Interviewer: The target is an anti-anti-sigma factor from Gammaproteobacteria, possibly a single domain of it: MRPGQILVADHAGVYVIKMVGDVRLTLCISFDQFIDTMFSRDDFCDVMFDLSEAEAIDSTTLGLMAKIALQGREEKGITPVIFSNNDSINRLLQTMGFQEIFTIVSDLEAPVQPEQPLAMDATEEQQVKEKVIEAHKILMGLNQDNRETFRNLVKMLEER

The starting antibody Fv, numbered sequentially along each chain, is: VH: QVQLKESGPGLVAPSQSLSITCTVSGFSSSLYFDNWIRQPPGKGLEWLGMIGPWGNLFYNSALKSRLSITKDNSKSQVFLKMNSLQTDDTARYYCARVNFKSITPLVMRYWGQGTLVTVSA VL: DIQMTQTTSSLSASLGDRVTISCRASHDIYKDLNWYQQKPDGTLKLLIYYASKLYSGVPSRFSGSGSGTDYSLTISNLEQEDVATYFCQQSDDVPFTFGGGTKLEIK

The predicted pose of the binder on its target:
Amino acid sequence: MRPGQILVADHAGVYVIKMVGDVRLTLCISFDQFIDTMFSRDDFCDVMFDLSEAEAIDSTTLGLMAKIALQGREEKGITPVIFSNNDSINRLLQTMGFQEIFTIVSDLEAPVQPEQPLAMDATEEQQVKEKVIEAHKILMGLNQDNRETFRNLVKMLEER
Amino acid sequence: QVQLKESGPGLVAPSQSLSITCTVSGFSSSLYFDNWIRQPPGKGLEWLGMIGPWGNLFYNSALKSRLSITKDNSKSQVFLKMNSLQTDDTARYYCARVNFKSITPLVMRYWGQGTLVTVSA
Amino acid sequence: DIQMTQTTSSLSASLGDRVTISCRASHDIYKDLNWYQQKPDGTLKLLIYYASKLYSGVPSRFSGSGSGTDYSLTISNLEQEDVATYFCQQSDDVPFTFGGGTKLEIK
């Protein structure tokens, strides 16, 4: 399994986020900072995900993807598109209820190919812990099944 | 894949301390809880405690005063220490990992084979 | 602490039989109920999680059900390799408690 990367680019305010390999929480701070920067841009128009080279995506990263969908709907009136052609990833997206907040397609040409990887920042443990908790609370808010799946994890992480 | 192996002393005298090491090998997610469980001969399983990804600790309250769980991430090792052993602490001791990936709940997916510890004078 | 009770401590059945093992919690555990198989050599593995979800690689003849305080594990079409002790375990609150186990034998 390839080391995980999140590659980003924009074209005329349309952002493409590409996930490659085994995407893990080690990128969660950089990814969350990118989310804030993206939505702050005056020229922001839309965002889409290219998951065609993703091999695994952890639940922290899924929570941050959901953050983009929820913030995009609330602040920009958009429903982001996910391109995914892998059965394992598609099952994961459906299990999380992502079909209710994203438009999931199996065939799409992106307007630009992302080449810029997000940096793996030097990780401050408390900041990562808080982001992991936030990401899982977002997933819990999507539906009842997710709430039941993650409530104990969040409870255990919050104690201490 | 992920493999866990316990290494312990085998035989320990009463009133002494027990130290067991769980060595974890293979690739895993960066979010995990490592658990200690014991089974006295002919009896059921008893959860002892766990240590989380950032060192958060949870102990069985009945044994808390005698237990210490620590870890060394650079060596992929988790340690159990138990003080003031008595003969009824004789058991097979297991480590088990909760290794949540994406949608899995908080469950012990990976188990070591267990190591027998006998407390006898 | 949440008490987990498996009232049947041992069970004898024939090859091809369908058996059901019960587990009761002292409090609602909101389906945070897992089933483990312990082989005679002491090896433990996960079978069912979240009351009814089959763990990867586990044969489909195993199934779980239940909610609230009452849960069960069903093994259909019993095979010789199913000779083991079966433990339920709750993961709703610490300490993560186990049932007393149900030893399954083939007669």
């Amino acid at each position: 399994m390839r080391p995980g990367q999140i590659l980003v680019a924009d074209h005329a305010g349309v952002y493409v986020i590409k996930m490659v390999g085994d995407v893990r929480l080690t990128l969660c701070i950089s990814f969350d900072q990118f989310i804030d920067t993206m939505f702050s841009r005056d020229d922001f128009c839309d965002v889409m995900f290219d998951l065609s080279e993703a091999e695994a995506i952890d639940s922290t990263t899924l929570g941050l993807m959901a953050k983009i969908a929820l913030q995009g709907r609330e602040e920009k009136g958009i429903t982001p598109v996910i391109f995914s052609n892998n059965d394992s990833i598609n099952r994961l997206l459906q299990t999380m209820g992502f079909q209710e907040i994203f438009t999931i397609v199996s065939d799409l040409e992106a307007p630009v190919q992302p080449e810029q990887p997000l940096a793996m920042d030097a990780t401050e443990e408390q900041q990562v812990k808080e982001k992991v908790i936030e990401a899982h609370k977002i997933l819990m808010g999507l539906n009842q099944d997710n709430r039941e799946t993650f409530r104990n994890l969040v409870k255990m992480l919050e104690e201490r | 894949q992920v493999q866990l192996k316990e290494s312990g002393p085998g035989l320990v005298a009463p009133s002494q301390s027990l130290s067991i090491t769980c060595t974890v090998s293979g690739f895993s997610s960066s979010l995990y809880f490592d658990n200690w469980i014991r089974q006295p001969p002919g009896k059921g399983l008893e959860w002892l405690g766990m240590i989380g990804p950032w060192g958060n600790l949870f102990y069985n309250s009945a044994l808390k005063s005698r237990l210490s769980i620590t870890k060394d991430n650079s060596k992929s090792q988790v340690f159990l220490k138990m003080n003031s052993l008595q003969t009824d602490d004789t058991a097979r001791y297991y480590c088990a990992r909760v290794n949540f990936k994406s949608i899995t709940p908080l469950v012990m997916r990976y188990w070591g084979q267990g190591t027998l510890v006998t407390v006898s004078a | 602490d949440i008490q987990m009770t498996q009232t049947t401590s041992s069970l004898s059945a024939s090859l091809g039989d369908r058996v059901t093992i019960s587990c009761r919690a002292s409090h609602d555990i909101y389906k945070d109920l897992n089933w483990y198989q312990q082989k005679p050599d002491g090896t433990l593995k996960l079978l069912i999680y979240y009351a009814s979800k089959l763990y990867s690689g586990v044969p489909s003849r195993f199934s779980g059900s239940g909610s609230g305080t009452d849960y069960s594990l069903t093994i259909s079409n019993l095979e010789q390799e199913d000779v083991a002790t079966y433990f339920c375990q709750q993961s709703d609150d610490v300490p993560f408690t186990f049932g007393g186990g149900t030893k399954l034998e083939i007669k």

Designer: All structures and outcomes here are computed predictions rather than measurements.

Interviewer: What comes of heavy-chain W54F + light-chain D92E?

Designer: The pair is predicted to boost binding and becomes the current lead. In CDR-H2, the smaller ring keeps target E125, K129 and L157, trading V132 for V128. In CDR-L3, the longer acid retains the salt bridge to target R151, while its backbone hydrogen bond moves from N152 to K155. Either change could be responsible.

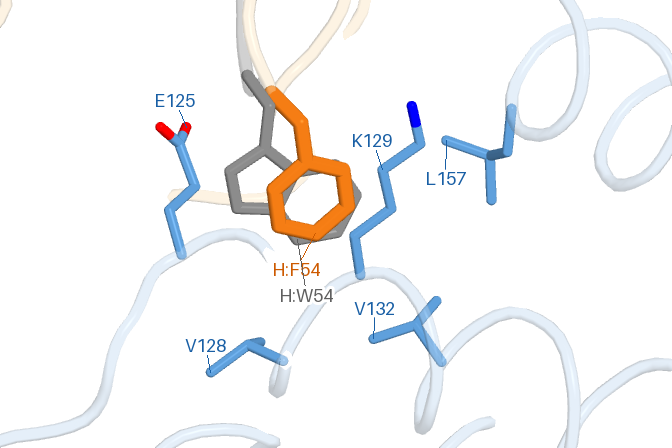
Heavy-chain W54F near target V128, K129 and L157, with the old side chain gray, the new orange and target residues blue. In every panel, a dashed line is a polar contact in that particular model; the discussion ignores those that don't recur across predictions.

Interviewer: And heavy-chain K101Y, in CDR-H3?

Designer: It is predicted to boost binding, so it carries forward. Lysine forms a salt bridge with target D22 but sits near the positive R24. Tyrosine hydrogen-bonds to R24 and lies against R24, L25 and D58. Relieving repulsion while adding contact probably outweighs the lost bridge.

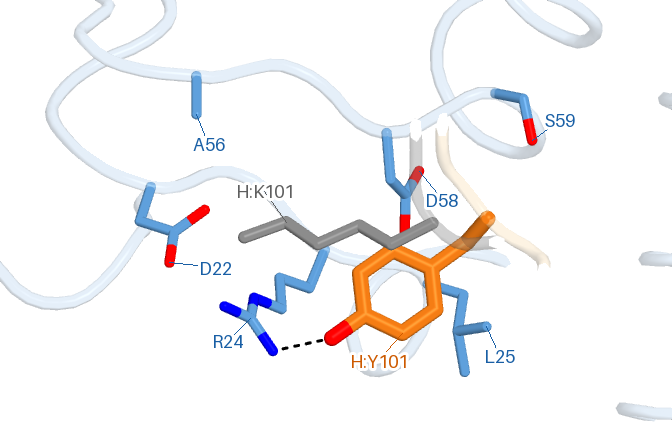
Heavy-chain K101Y with target D22, R24, L25 and D58.

Interviewer: How does heavy-chain N56Y fare?

Designer: This is predicted to diminish binding sharply and is dropped. The CDR-H2 asparagine hydrogen-bonds to the backbone of target M156 and E159. Tyrosine yields no reliable pose, so I can only infer that a bulky ring cannot replace that small amide.

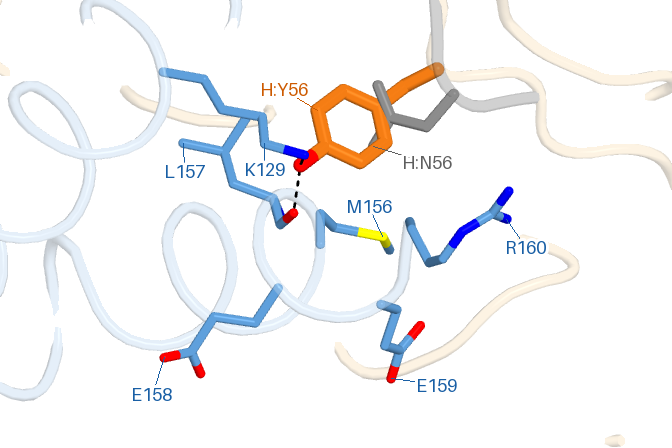
Heavy-chain N56Y with target M156, L157 and E159.

Interviewer: What about heavy-chain F54E + light-chain Y50E?

Designer: Together they are predicted to diminish binding, and the current lead stays. Heavy-chain E54 makes backbone hydrogen bonds with target E125 and K129 but loses the ring's packing, including V128 and L157. A charge probably suits that greasy patch poorly. Light-chain position 50, in CDR-L2, merely grazes the target either way, though its share is unresolved.

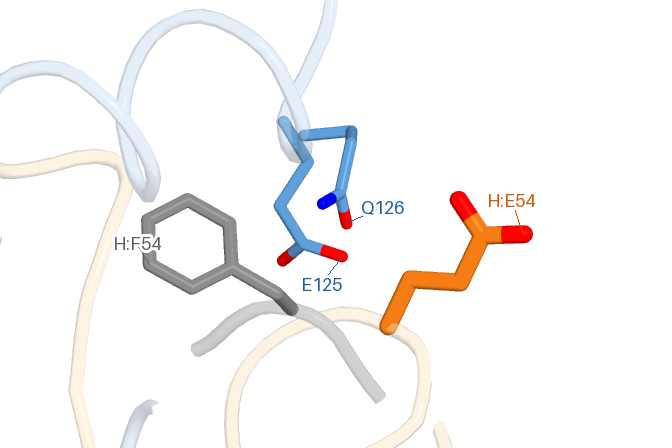
Heavy-chain F54E near target E125 and Q126, with the old binder laid onto the new pose.

Interviewer: Suppose heavy-chain S28G + P53S + light-chain Y30R.

Designer: The trio is predicted to boost binding and takes the lead. In CDR-L1, tyrosine only brushes target R151, whereas arginine lies against it, despite their like charges, and forms a salt bridge with E148. Heavy-chain position 28 stays marginal. Heavy-chain S53 gives up proline's contact with target L157, which heavy-chain L31 picks up. The bridge is a plausible contributor, but no change is isolated.

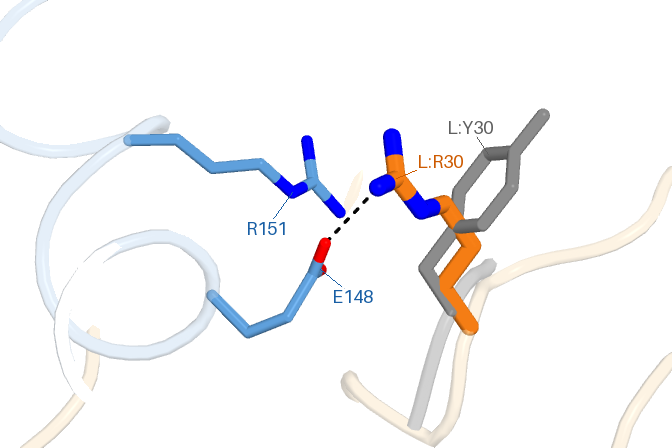
Light-chain Y30R with target E148 and R151.

Interviewer: What does heavy-chain F54Y do?

Designer: It is predicted to diminish binding substantially, so phenylalanine stays. In the current lead, that ring touches target E125, V128, K129, V132 and L157, while tyrosine loses the last two. Its hydroxyl may be hard to accommodate among those nonpolar side chains.

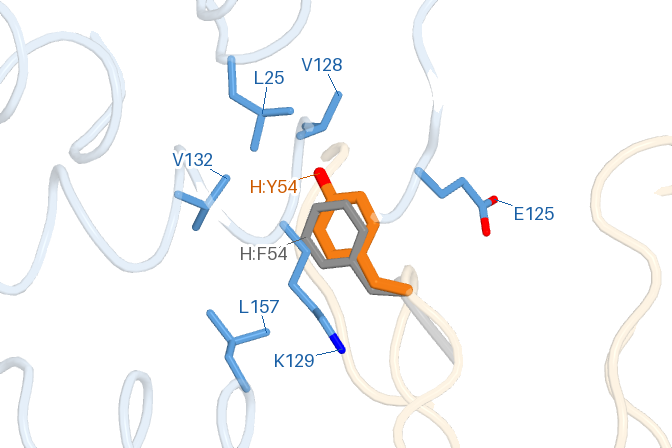
Heavy-chain F54Y with target V128, V132 and L157.

Interviewer: And heavy-chain F54V + light-chain R30G + D32E?

Designer: This variant is predicted to diminish binding and is set aside. Valine reaches only target V128 and K129, and glycine forfeits arginine's contacts with E148 and R151. Light-chain E32 keeps aspartate's bridge to target R151 but loses its hydrogen bond to N152. Any of these losses could matter.

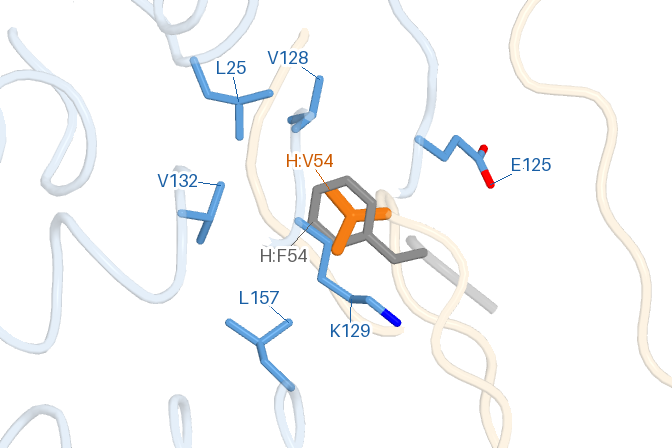
Heavy-chain F54V with target V128, K129, V132 and L157.

Interviewer: How about light-chain Y50F?

Designer: Predicted binding is essentially unchanged, and tyrosine is retained. Both rings just skim target E148, so the hydroxyl apparently contributes little.

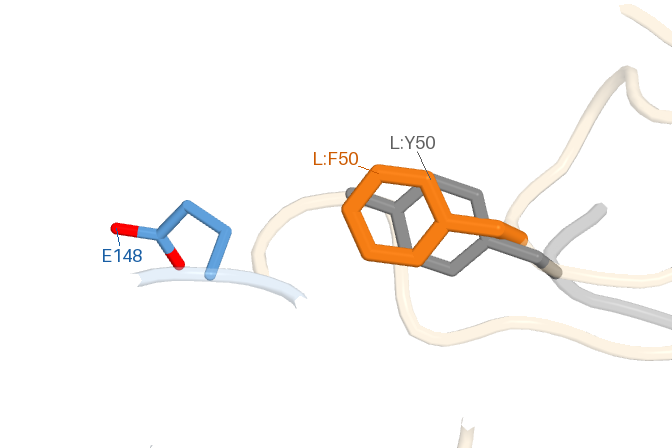
Light-chain Y50F beside target E148.

Interviewer: What happens with heavy-chain P105R?

Designer: Arginine is predicted to boost binding and joins the current lead. The CDR-H3 proline has no lasting target contact, whereas arginine hydrogen-bonds to the backbone of target E148. Nearby, heavy-chain T104 gains target F150, while heavy-chain I103 loses T95 and M96. Both the long hydrogen-bond donor and a resettled loop may help.

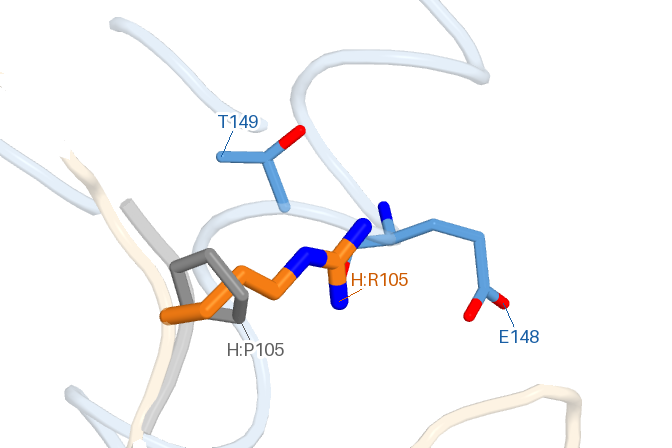
Heavy-chain P105R with target E148 and T149.

Interviewer: And light-chain V94T?

Designer: Predicted binding holds about level, so valine remains. These similarly shaped CDR-L3 side chains both rest on target M156. Elsewhere, heavy-chain N73 gains a hydrogen bond to target E125, and light-chain D32 loses one to N152.

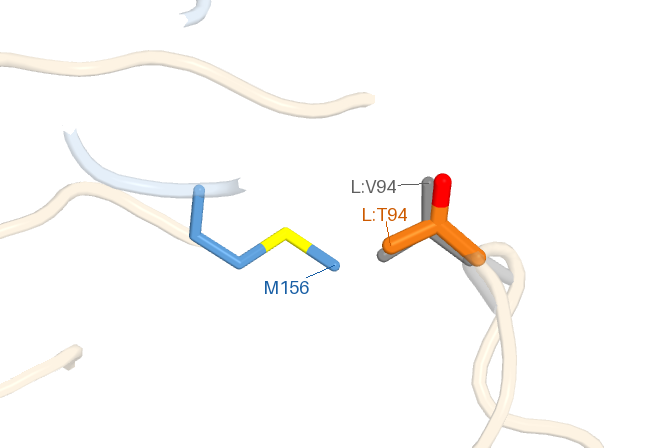
Light-chain V94T beside target M156.

Interviewer: Where does heavy-chain S29P leave things?

Designer: It makes no clear difference to predicted binding and is not adopted. Proline preserves this CDR-H1 position's backbone hydrogen bond to target R24 and adds packing against R24 and T26, with no evident payoff.

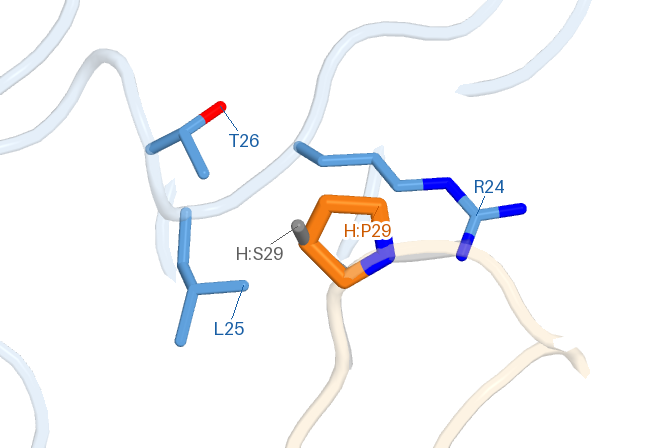
Heavy-chain S29P with target R24, L25 and T26.

Interviewer: What of heavy-chain F54V + F58L?

Designer: Shrinking both is predicted to diminish binding, so both rings stay. Valine again loses target E125, V132 and L157, and leucine keeps E159 but loses M156. Between them, heavy-chain N56 loses its hydrogen bonds to the target backbone. The rings may help hold it in place.

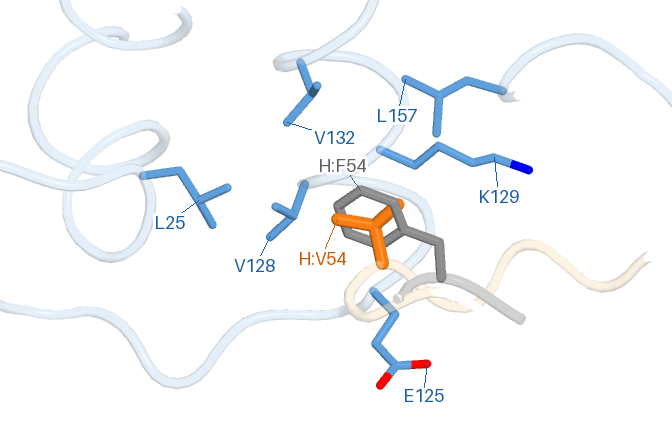
Heavy-chain F54V with target E125, V132 and L157.

Interviewer: And heavy-chain Y101E + L106I + light-chain R30G?

Designer: The combination is predicted to diminish binding and is discarded. Heavy-chain Y101 now hydrogen-bonds to target D22 and lies against D22 and R24. Glutamate forms a salt bridge with R24 but loses D22, which may repel it. Isoleucine keeps leucine's contacts with target N152 and M156, while glycine again removes the E148 bridge. I cannot apportion the cost.

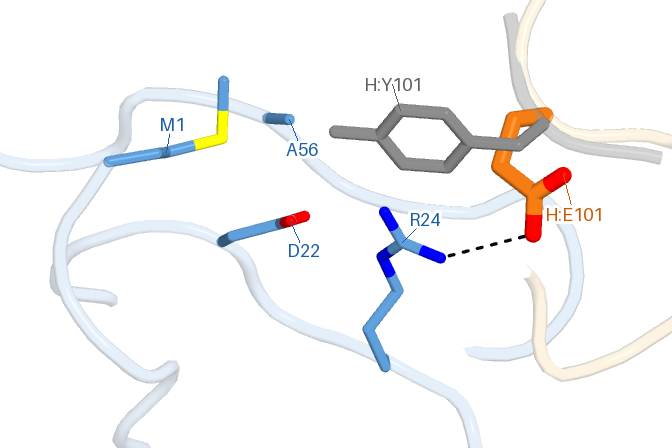
Heavy-chain Y101E with target D22 and R24.

Interviewer: What is the outcome of heavy-chain S29P + L31I?

Designer: This pairing is predicted to boost binding and becomes the current lead. Proline again adds packing on target R24 and T26. Isoleucine keeps V132 and exchanges L25 for L153, which heavy-chain F33 also regains. Since S29P alone is neutral, the branched isoleucine probably matters, perhaps by fitting better between target helices, though it may need the proline.

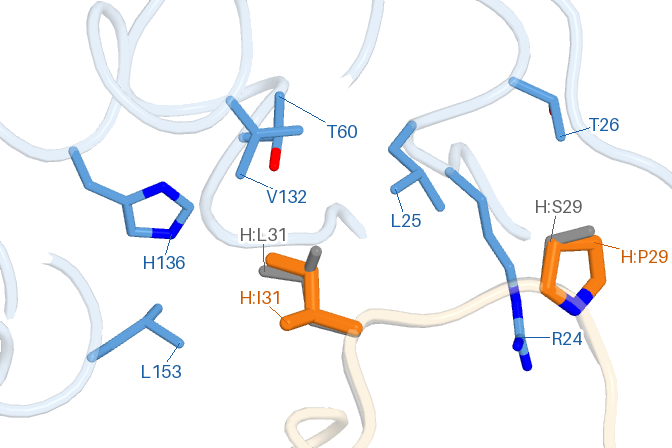
Heavy-chain S29P + L31I with target R24, T26, V132 and L153.

Interviewer: And heavy-chain L57R?

Designer: Predicted binding stays about the same, so leucine is kept. It has no persistent target contact, and arginine only grazes target R160, suggesting a peripheral CDR-H2 position.

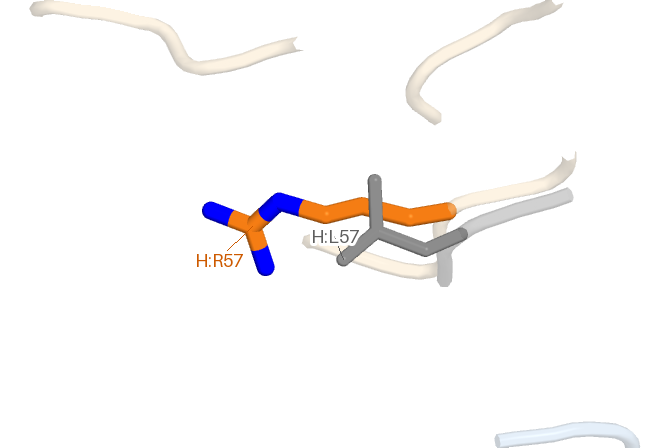
Heavy-chain L57R, with no target residue close enough to be drawn.

Interviewer: Which design comes out best overall?

Designer: The one carrying heavy-chain S28G + S29P + L31I + P53S + W54F + K101Y + P105R and light-chain Y30R + D92E. It is predicted to bind far better than the start, with a confidently modelled interface.

Its sequence is: VH: QVQLKESGPGLVAPSQSLSITCTVSGFGPSIYFDNWIRQPPGKGLEWLGMIGSFGNLFYNSALKSRLSITKDNSKSQVFLKMNSLQTDDTARYYCARVNFYSITRLVMRYWGQGTLVTVSA VL: DIQMTQTTSSLSASLGDRVTISCRASHDIRKDLNWYQQKPDGTLKLLIYYASKLYSGVPSRFSGSGSGTDYSLTISNLEQEDVATYFCQQSEDVPFTFGGGTKLEIK

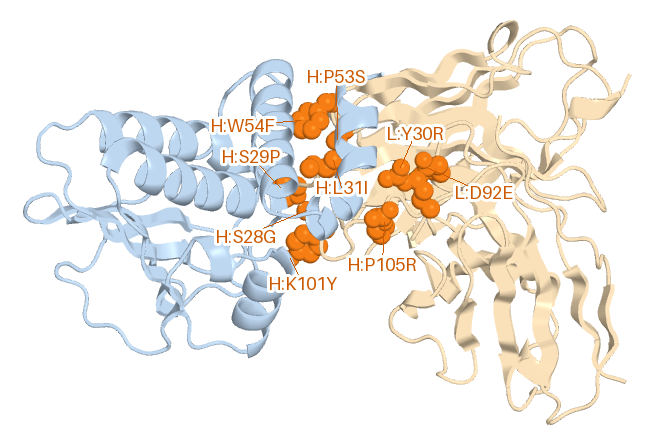
The final complex, with the target pale blue, the binder pale orange and side chains that differ from the start as orange spheres.

Interviewer: What does this target want from a binder?

Designer: The predictions favor nonpolar side chains against its helical V128, V132, F150, L153, M156 and L157, supplied by heavy-chain I31, F33, F54, F58 and F100. Beside them, they favor the small amide of heavy-chain N56 bonding to the target backbone.

At the charged patches, they favor heavy-chain Y101 by target D22 and R24, and arginines at heavy-chain 105 and light-chain 30 reaching target E148. Light-chain acids D32, E92 and D93 pair with target R151 and K155, though their individual worth is not established.

They disfavor tyrosine at heavy-chain 54 or 56 most clearly. With less certainty, because these changes come in combinations, they also disfavor valine or glutamate at heavy-chain 54, leucine at 58, glutamate at 101, and glycine at light-chain 30.